# Fitting a minibinder to a FAS1 domain-containing protein

A lone phenylalanine sat in a loop at our site, the only aromatic residue among valines, alanines and polar neighbors. It belonged to the target, a FAS1 domain-containing protein, of which we may have had just one domain.

Target: MPTIVDIAVNNEGFSTLVAAVQAAGLVEALQSPGPFTVFAPNDAAFAKLPAGTVQTLVQNPPQLARILKFHVVAGKYTQDQLIALGTVDSLEGAPIPIDGPFDSDGSDGDGSFEVKNATVLAADIEADNGIIHVIDTVMLMG

Starting minibinder, 65 residues: SPRKILATMFEIAGDSELAEEFFENFLKIFKSPEIQKRLREEFKELKKEFEERKAKEAAAKKKNQ

The two are predicted to dock like this:
């Protein structure tokens, strides 16, 4: 079974996330056995950031690493587990509030949920060392 | 795809030297020598394209001053 990093590298939608993770020096950490839960912004999510934001962050690897660690949780948490908990602590240390499920706007059976201010687009993507939930927005701690 | 990730490295780094640092770290993800060889070839092509683009942009700025 592929690891979280393997899944991200082989999926076209995560090119910015992968580039950011390596710029922050976090690849080896995310290849460890974990398990980890990763809230993974896709490329469209990064595109919502103001122009030049990612470029500025890669010039400051400690700040980039803090933001990326905010997207990672120690432990394997499914969508249902996250909803039941209502909050989880990130590797950065800041809590991630979980809200939902919400009524879908016409999508059957997926009552979407939010992690902080991001909507989960796809949940429960299993990896060898954890689980990935795809989100539509980069979570910022402020 | 790996090629899109490589292209993204140049866009977020903004210069070839930093993009090359990102690339060498990225290459460590892959254990296959064949994949590494292909990635180095693709990186070399993207680096050339990036440097040509930056040179054209610099030349255009000088003309407009």
């Amino acid at each position: 079974m592929p690891t979280i990093v393997d899944i991200a590298v082989n999926n076209e939608g995560f090119s910015t996330l992968v580039a950011a993770v390596q710029a922050a020096g976090l690849v080896e950490a995310l290849q460890s056995p974990g398990p980890f839960t990763v809230f993974a912004p896709n490329d469209a999510a990064f595109a919502k950031l103001p122009a030049g934001t990612v470029q500025t962050l890669v010039q400051n690897p400690p700040q980039l690493a803090r933001i990326l660690k905010f997207h990672v949780v120690a432990g394997k948490y499914t969508q249902d587990q996250l909803i039941a908990l209502g909050t989880v602590d990130s590797l950065e240390g800041a809590p991630i509030p979980i809200d939902g499920p919400f009524d879908s706007d016409g999508s059957d059976g997926d009552g979407s949920f939010e992690v902080k201010n991001a909507t989960v687009l796809a949940a429960d993507i299993e990896a060898d060392n954890g689980i990935i939930h795809v989100i539509d927005t980069v979570m910022l701690m402020g | 795809s790996p090629r899109k990730i490589l292209a993204t490295m140049f866009e977020i780094a903004g210069d070839s030297e930093l993009a090359e640092e990102f690339f060498e770290n990225f290459l460590k993800i892959f254990k296959s020598p064949e994949i590494q060889k292909r990635l180095r070839e693709e990186f070399k092509e993207l680096k050339k394209e990036f440097e040509e683009r930056k040179a054209k942009e610099a030349a255009a700025k000088k003309k407009n001053q």

Every structure and binding effect here was a computed estimate, awaiting experimental confirmation. Each mutant was compared with the parent sequence, meaning the best design up to that point. We began with a binder that the model could not place reliably on the target.

## T8H

The predicted effect of T8H was negative. A small hydroxyl-bearing side chain in the binder's first helix became a ring, but with neither version reliably placed, contacts offered no explanation.

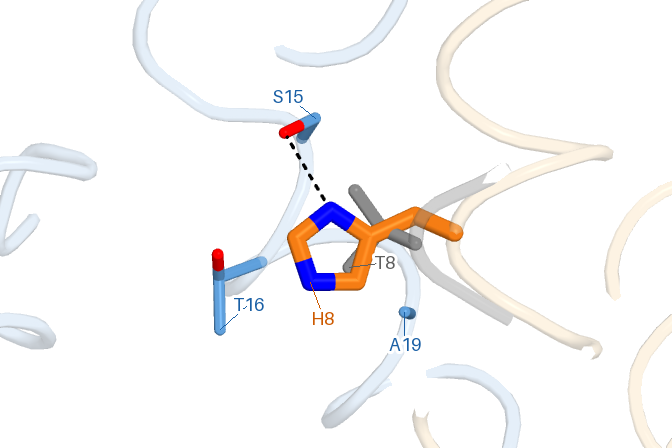
Binder mutation T8H with target S15, T16 and A19, showing the old side chain in gray, the new in orange and target residues in blue. Here and below, any dashes link polar atoms that lie close in one sampled model; a bond that most other predictions lack is treated as absent in the text.

## F26Q

F26Q, in the second helix, made binding less likely by the model. An aromatic ring gave way to a polar amide, and the binder's position stayed uncertain.

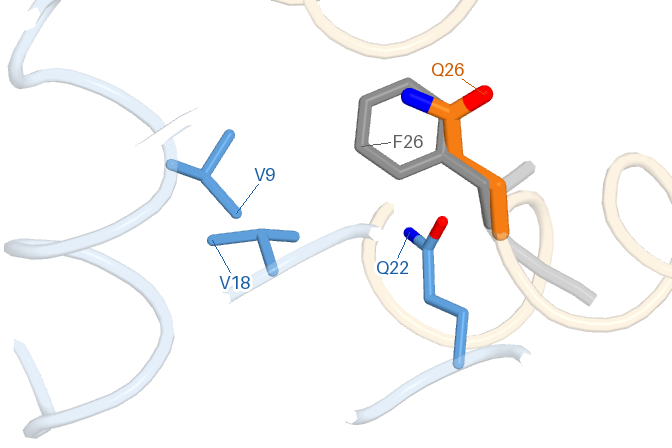
F26Q with target V9, V18 and Q22.

## S1T

With S1T, the prediction was essentially unchanged. An extra methyl group at the binder's tip left the complex unresolved, and we kept the starting sequence.

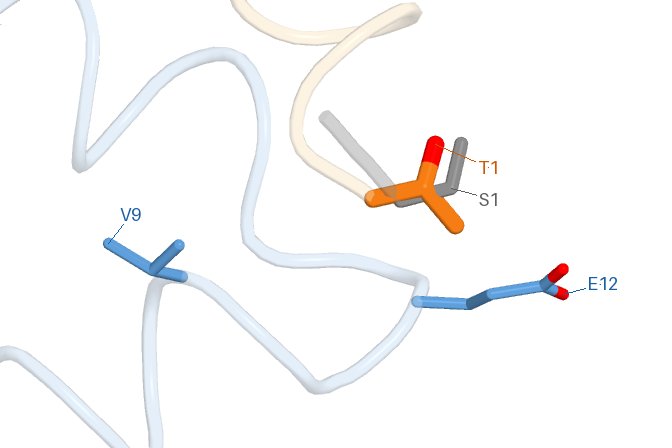
S1T with target V9 and E12.

## E11K and N25Y

Together, E11K and N25Y had a negative predicted effect. One reversed a charge in the first helix and the other added a ring to the second. Without a dependable complex, we could blame neither individually.

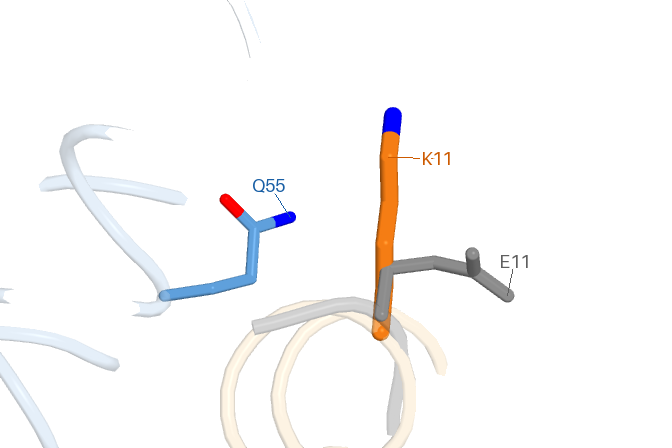
E11K with target Q55.

## I5H and I12L

The mutant carrying I5H and I12L was more likely to bind, by the model, and became the parent sequence. A defined interface now appeared. Binder H5 hydrogen-bonded to the backbone of target A8 and lay against target V9, S15 and V18, while binder L12 rested on target V54, Q55 and V58.

Histidine offers both a flat face and polar nitrogens, which plausibly suited this mixed surface. This mutant alone, however, could not divide the credit between its mutations.

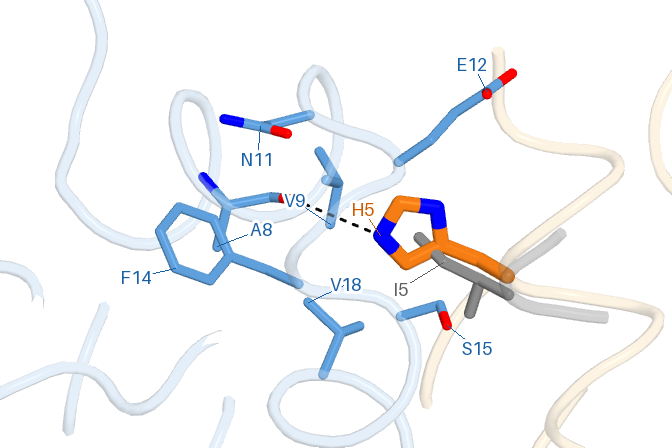
I5H with target A8, V9, N11, E12, F14, S15 and V18.

## L12F and F26V

Combining L12F with F26V had a strongly negative predicted effect. In the parent sequence, binder L12 met target V54, Q55 and V58, and binder F26 covered target V9, V18 and Q22. The mutant had no reliable placement. Crowding at the first position, a gap at the second, or both could have been responsible.

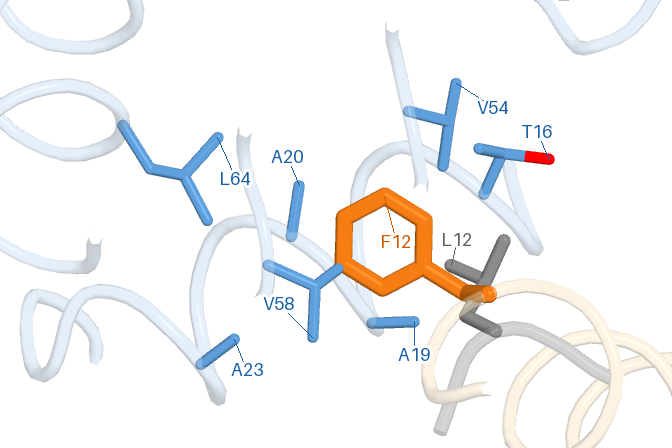
L12F with target T16, A19, A20, A23, V54, V58 and L64.

## L12F and F26L

L12F paired with F26L also left the binder far less likely to bind, by the model, and the defined interface disappeared. Leucine kept more hydrophobic bulk than valine, yet brought no rescue. Since both mutants carried L12F, we could not tell whether leucine alone would have served.

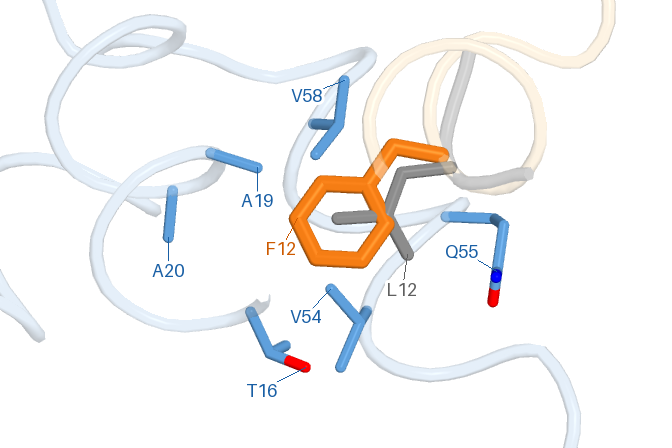
L12F with target T16, A19, A20, V54, Q55 and V58.

## F22Q and F26N

For F22Q with F26N, the predicted effect was sharply negative. Binder F22 had lain against target A23 and V58, and binder F26 against target V9, V18 and Q22. With amides replacing both rings, the model no longer settled on a complex, probably because too much nonpolar surface was gone.

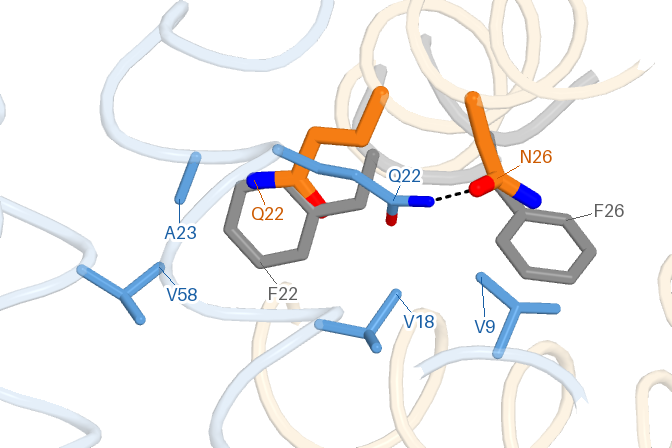
F26N and F22Q with target V9, V18, Q22, A23 and V58.

## I29V

I29V lowered the modelled likelihood of binding. Binder I29 had nestled among target V5, V9 and V27, and with valine the placement became uncertain. Losing just one carbon mattered, suggesting that this valine cluster needed isoleucine's reach.

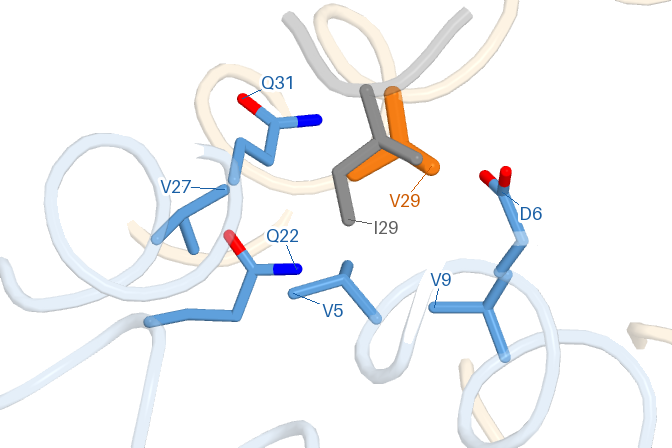
I29V with target V5, D6, V9, Q22, V27 and Q31.

## L12I

The predicted effect of L12I was about neutral, so leucine stayed. Isoleucine still met target V54 and V58, while trading target Q55 for T16. Either aliphatic shape apparently fitted. This mutant also differed from the start only by I5H, which pointed to the histidine as the source of the earlier gain.

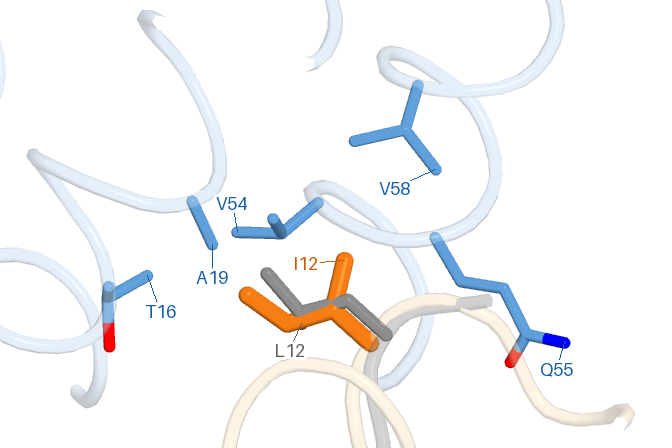
L12I with target T16, A19, V54, Q55 and V58.

## F22H

By the model, F22H made binding much less likely. Phenylalanine had covered target A23 and V58, whereas histidine gave no dependable complex. A ring was evidently not enough: this one was smaller and more polar, and those nonpolar side chains offered its nitrogens no partner.

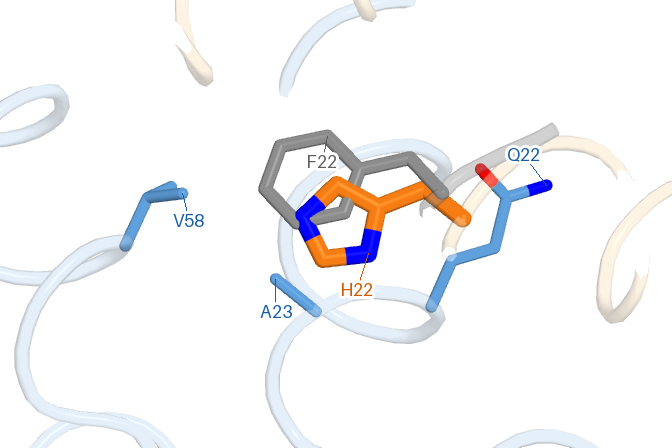
F22H with target Q22, A23 and V58.

## M9Y

M9Y came out negative in the prediction. Binder M9 had only grazed target Q22, yet tyrosine left the binder's position in doubt. So slight a contact did not explain the loss, though a rigid ring may have fitted less easily than flexible methionine.

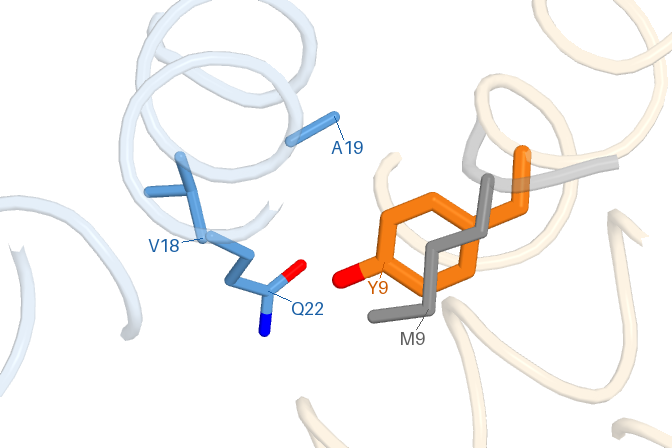
M9Y with target V18, A19 and Q22.

## I29L and F30V

The double mutant I29L and F30V was less likely to bind, by the model. Binder I29 had contacted target V5, V9 and V27, with binder F30 leaning on V9 from the adjoining loop. Both replacements were hydrophobic, but no firm placement survived. Shape seemed to matter, although the two effects could not be separated.

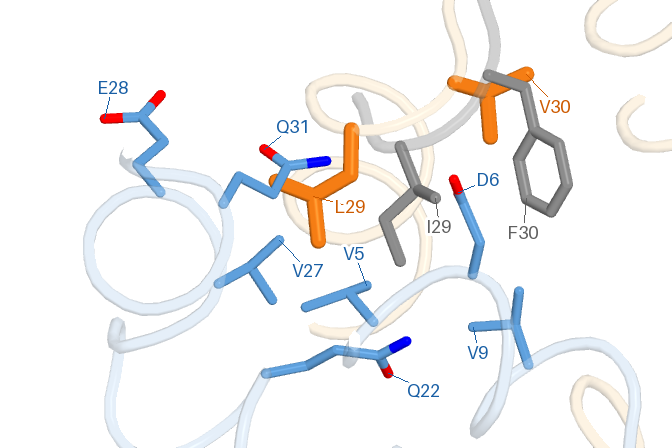
I29L and F30V, laid onto the earlier design's pose, with target V5, D6, V9, Q22, V27, E28 and Q31.

## I29T

I29T had a large negative predicted effect, and the fit against target V5, V9 and V27 was no longer resolved. Threonine is shaped much like valine, with a hydroxyl replacing a methyl. Its steeper loss suggested a penalty for polarity on top of the penalty for shortening.

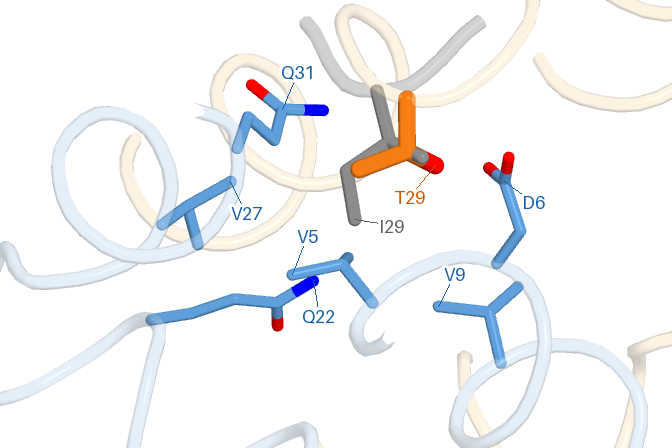
I29T with target V5, D6, V9, Q22, V27 and Q31.

## F26S

Modelled binding became far less likely with F26S. Serine could hardly replace the ring's coverage of target V9, V18 and Q22, and the complex lost definition. Made alone, this mutation supported the inference that binder position 26 needed a large hydrophobic side chain.

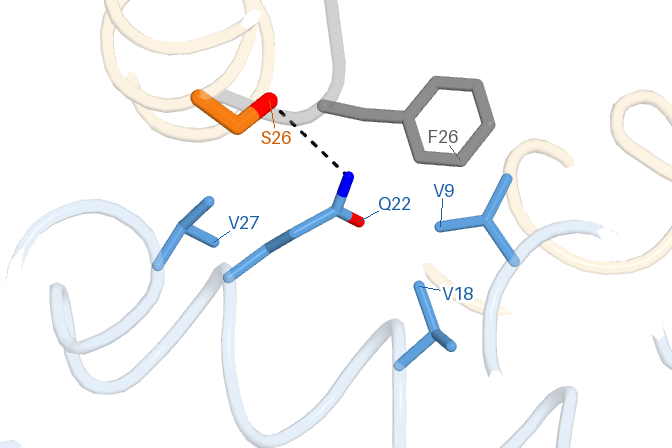
F26S with target V9, V18, Q22 and V27.

## F22W

The predicted effect of F22W was positive, and it entered the parent sequence. Tryptophan met target A23 and V58, just as phenylalanine had. Meanwhile binder N25 lost its snug contact with target Q22 and its hydrogen bond to that residue's backbone.

The contacts alone did not explain the gain. Perhaps the broader ring covered the nonpolar patch more fully, which would also fit histidine's poor showing.

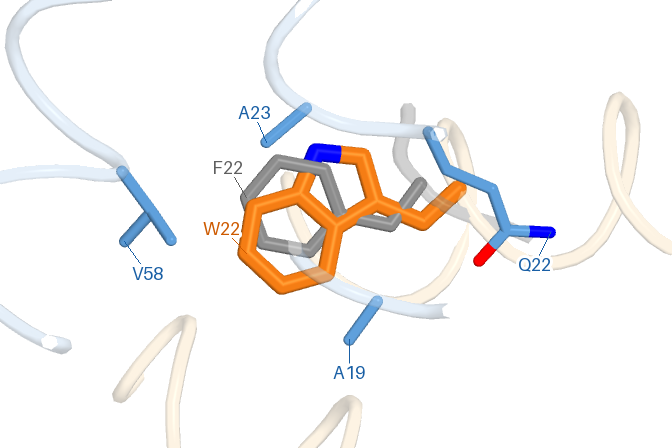
F22W with target A19, Q22, A23 and V58.

## P2H

P2H made the binder more likely to bind, by the model, and was carried forward. Proline had no lasting contact with the target, whereas histidine hydrogen-bonded to target N10. Farther away, the backbone of binder W22 gained a hydrogen bond to target Q22. A polar side chain seemed to suit this edge of the site, though removing proline may also have helped.

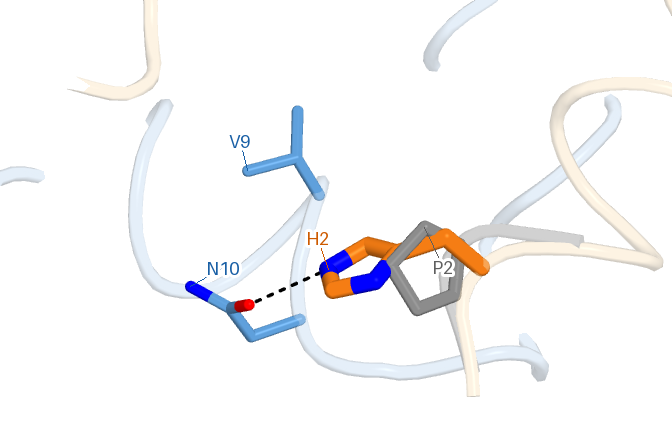
P2H with target V9 and N10.

## N25G

For N25G, the predicted effect was positive, and we kept it. Asparagine and glycine each only brushed target Q22, but binder W22 now also reached target A19. Glycine usually costs a helix some stability, yet here removing the side chain may have let the tryptophan settle closer.

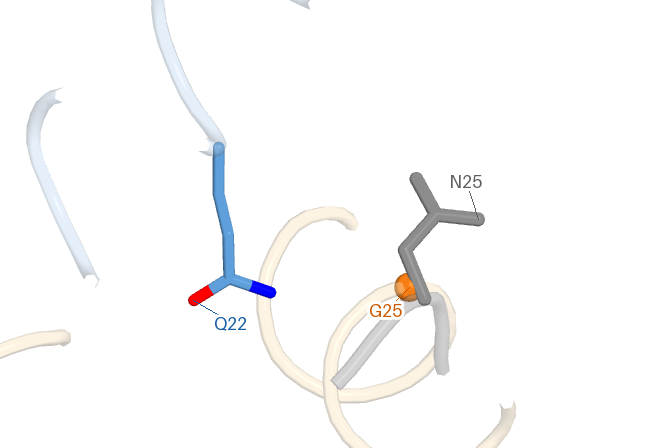
N25G with target Q22.

## M9Q and A13T

M9Q with A13T reduced the modelled chance of binding. Binder Q9 turned a glancing contact with target Q22 into a hydrogen bond, while T13 lost alanine's faint touch on target Q59. Elsewhere, binder H5 gained a hydrogen bond to the backbone of target V9, and binder L12 lost contact with target T16.

New hydrogen bonds thus did not guarantee a better prediction, perhaps because polar groups must give up water to form them. Neither mutation was tested alone.

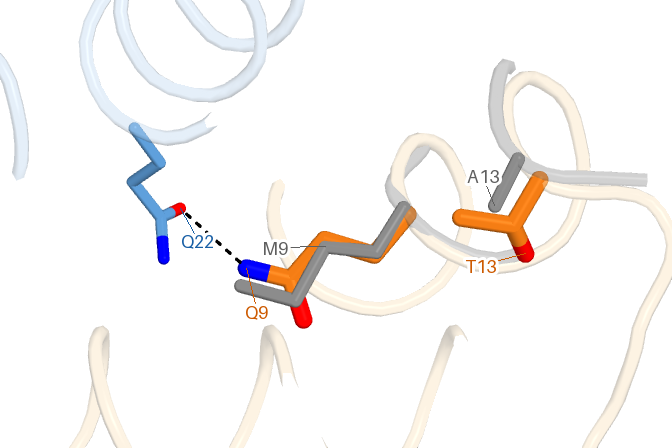
M9Q and A13T with target Q22.

## What the target wanted

The best design combined P2H, I5H, I12L, F22W and N25G. It had a confidently modelled interface and was predicted to be far more likely to bind than the start.

Final sequence: SHRKHLATMFELAGDSELAEEWFEGFLKIFKSPEIQKRLREEFKELKKEFEERKAKEAAAKKKNQ

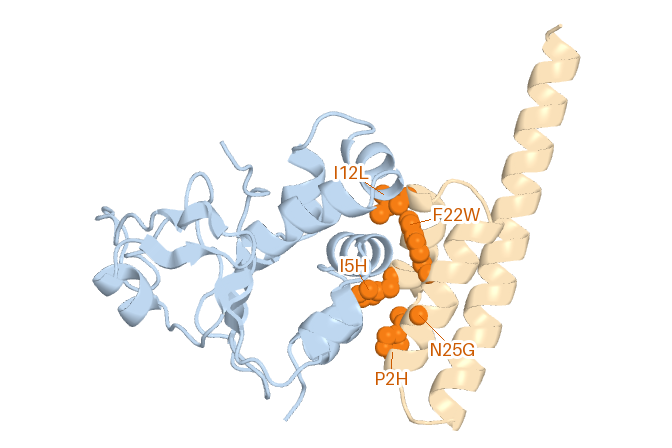
The final complex, with the target pale blue, the binder pale orange and side chains that differ from the start as orange spheres.

The predictions favored a well-filled hydrophobic core. Binder W22 covered target A19, A23 and V58, and binder F26 covered target V9, V18 and Q22. Binder I29 fitted among target V5, V9 and V27, with binder F30 also on V9. At binder position 12, leucine lay against target T16, V54 and Q55, and isoleucine had done about as well when tested.

Beside that core, they favored polar side chains with specific partners. Binder H5 lay on target V9, S15 and V18 while hydrogen-bonding to the backbone of target A8 and N11, and binder H2 bonded to target N10. Binder T8 hydrogen-bonded to target S15. Binder K4, never varied, lay against target E12 and formed a salt bridge with target D43. At binder position 25, glycine was preferred to asparagine.

What the predictions disfavored was a smaller or more polar side chain at binder positions 22, 26 or 29, and tyrosine at 9. Phenylalanine at 12 remained suspect, having appeared only alongside other mutations. Above all, the model favored keeping the target's valines and alanines covered by closely fitting nonpolar side chains.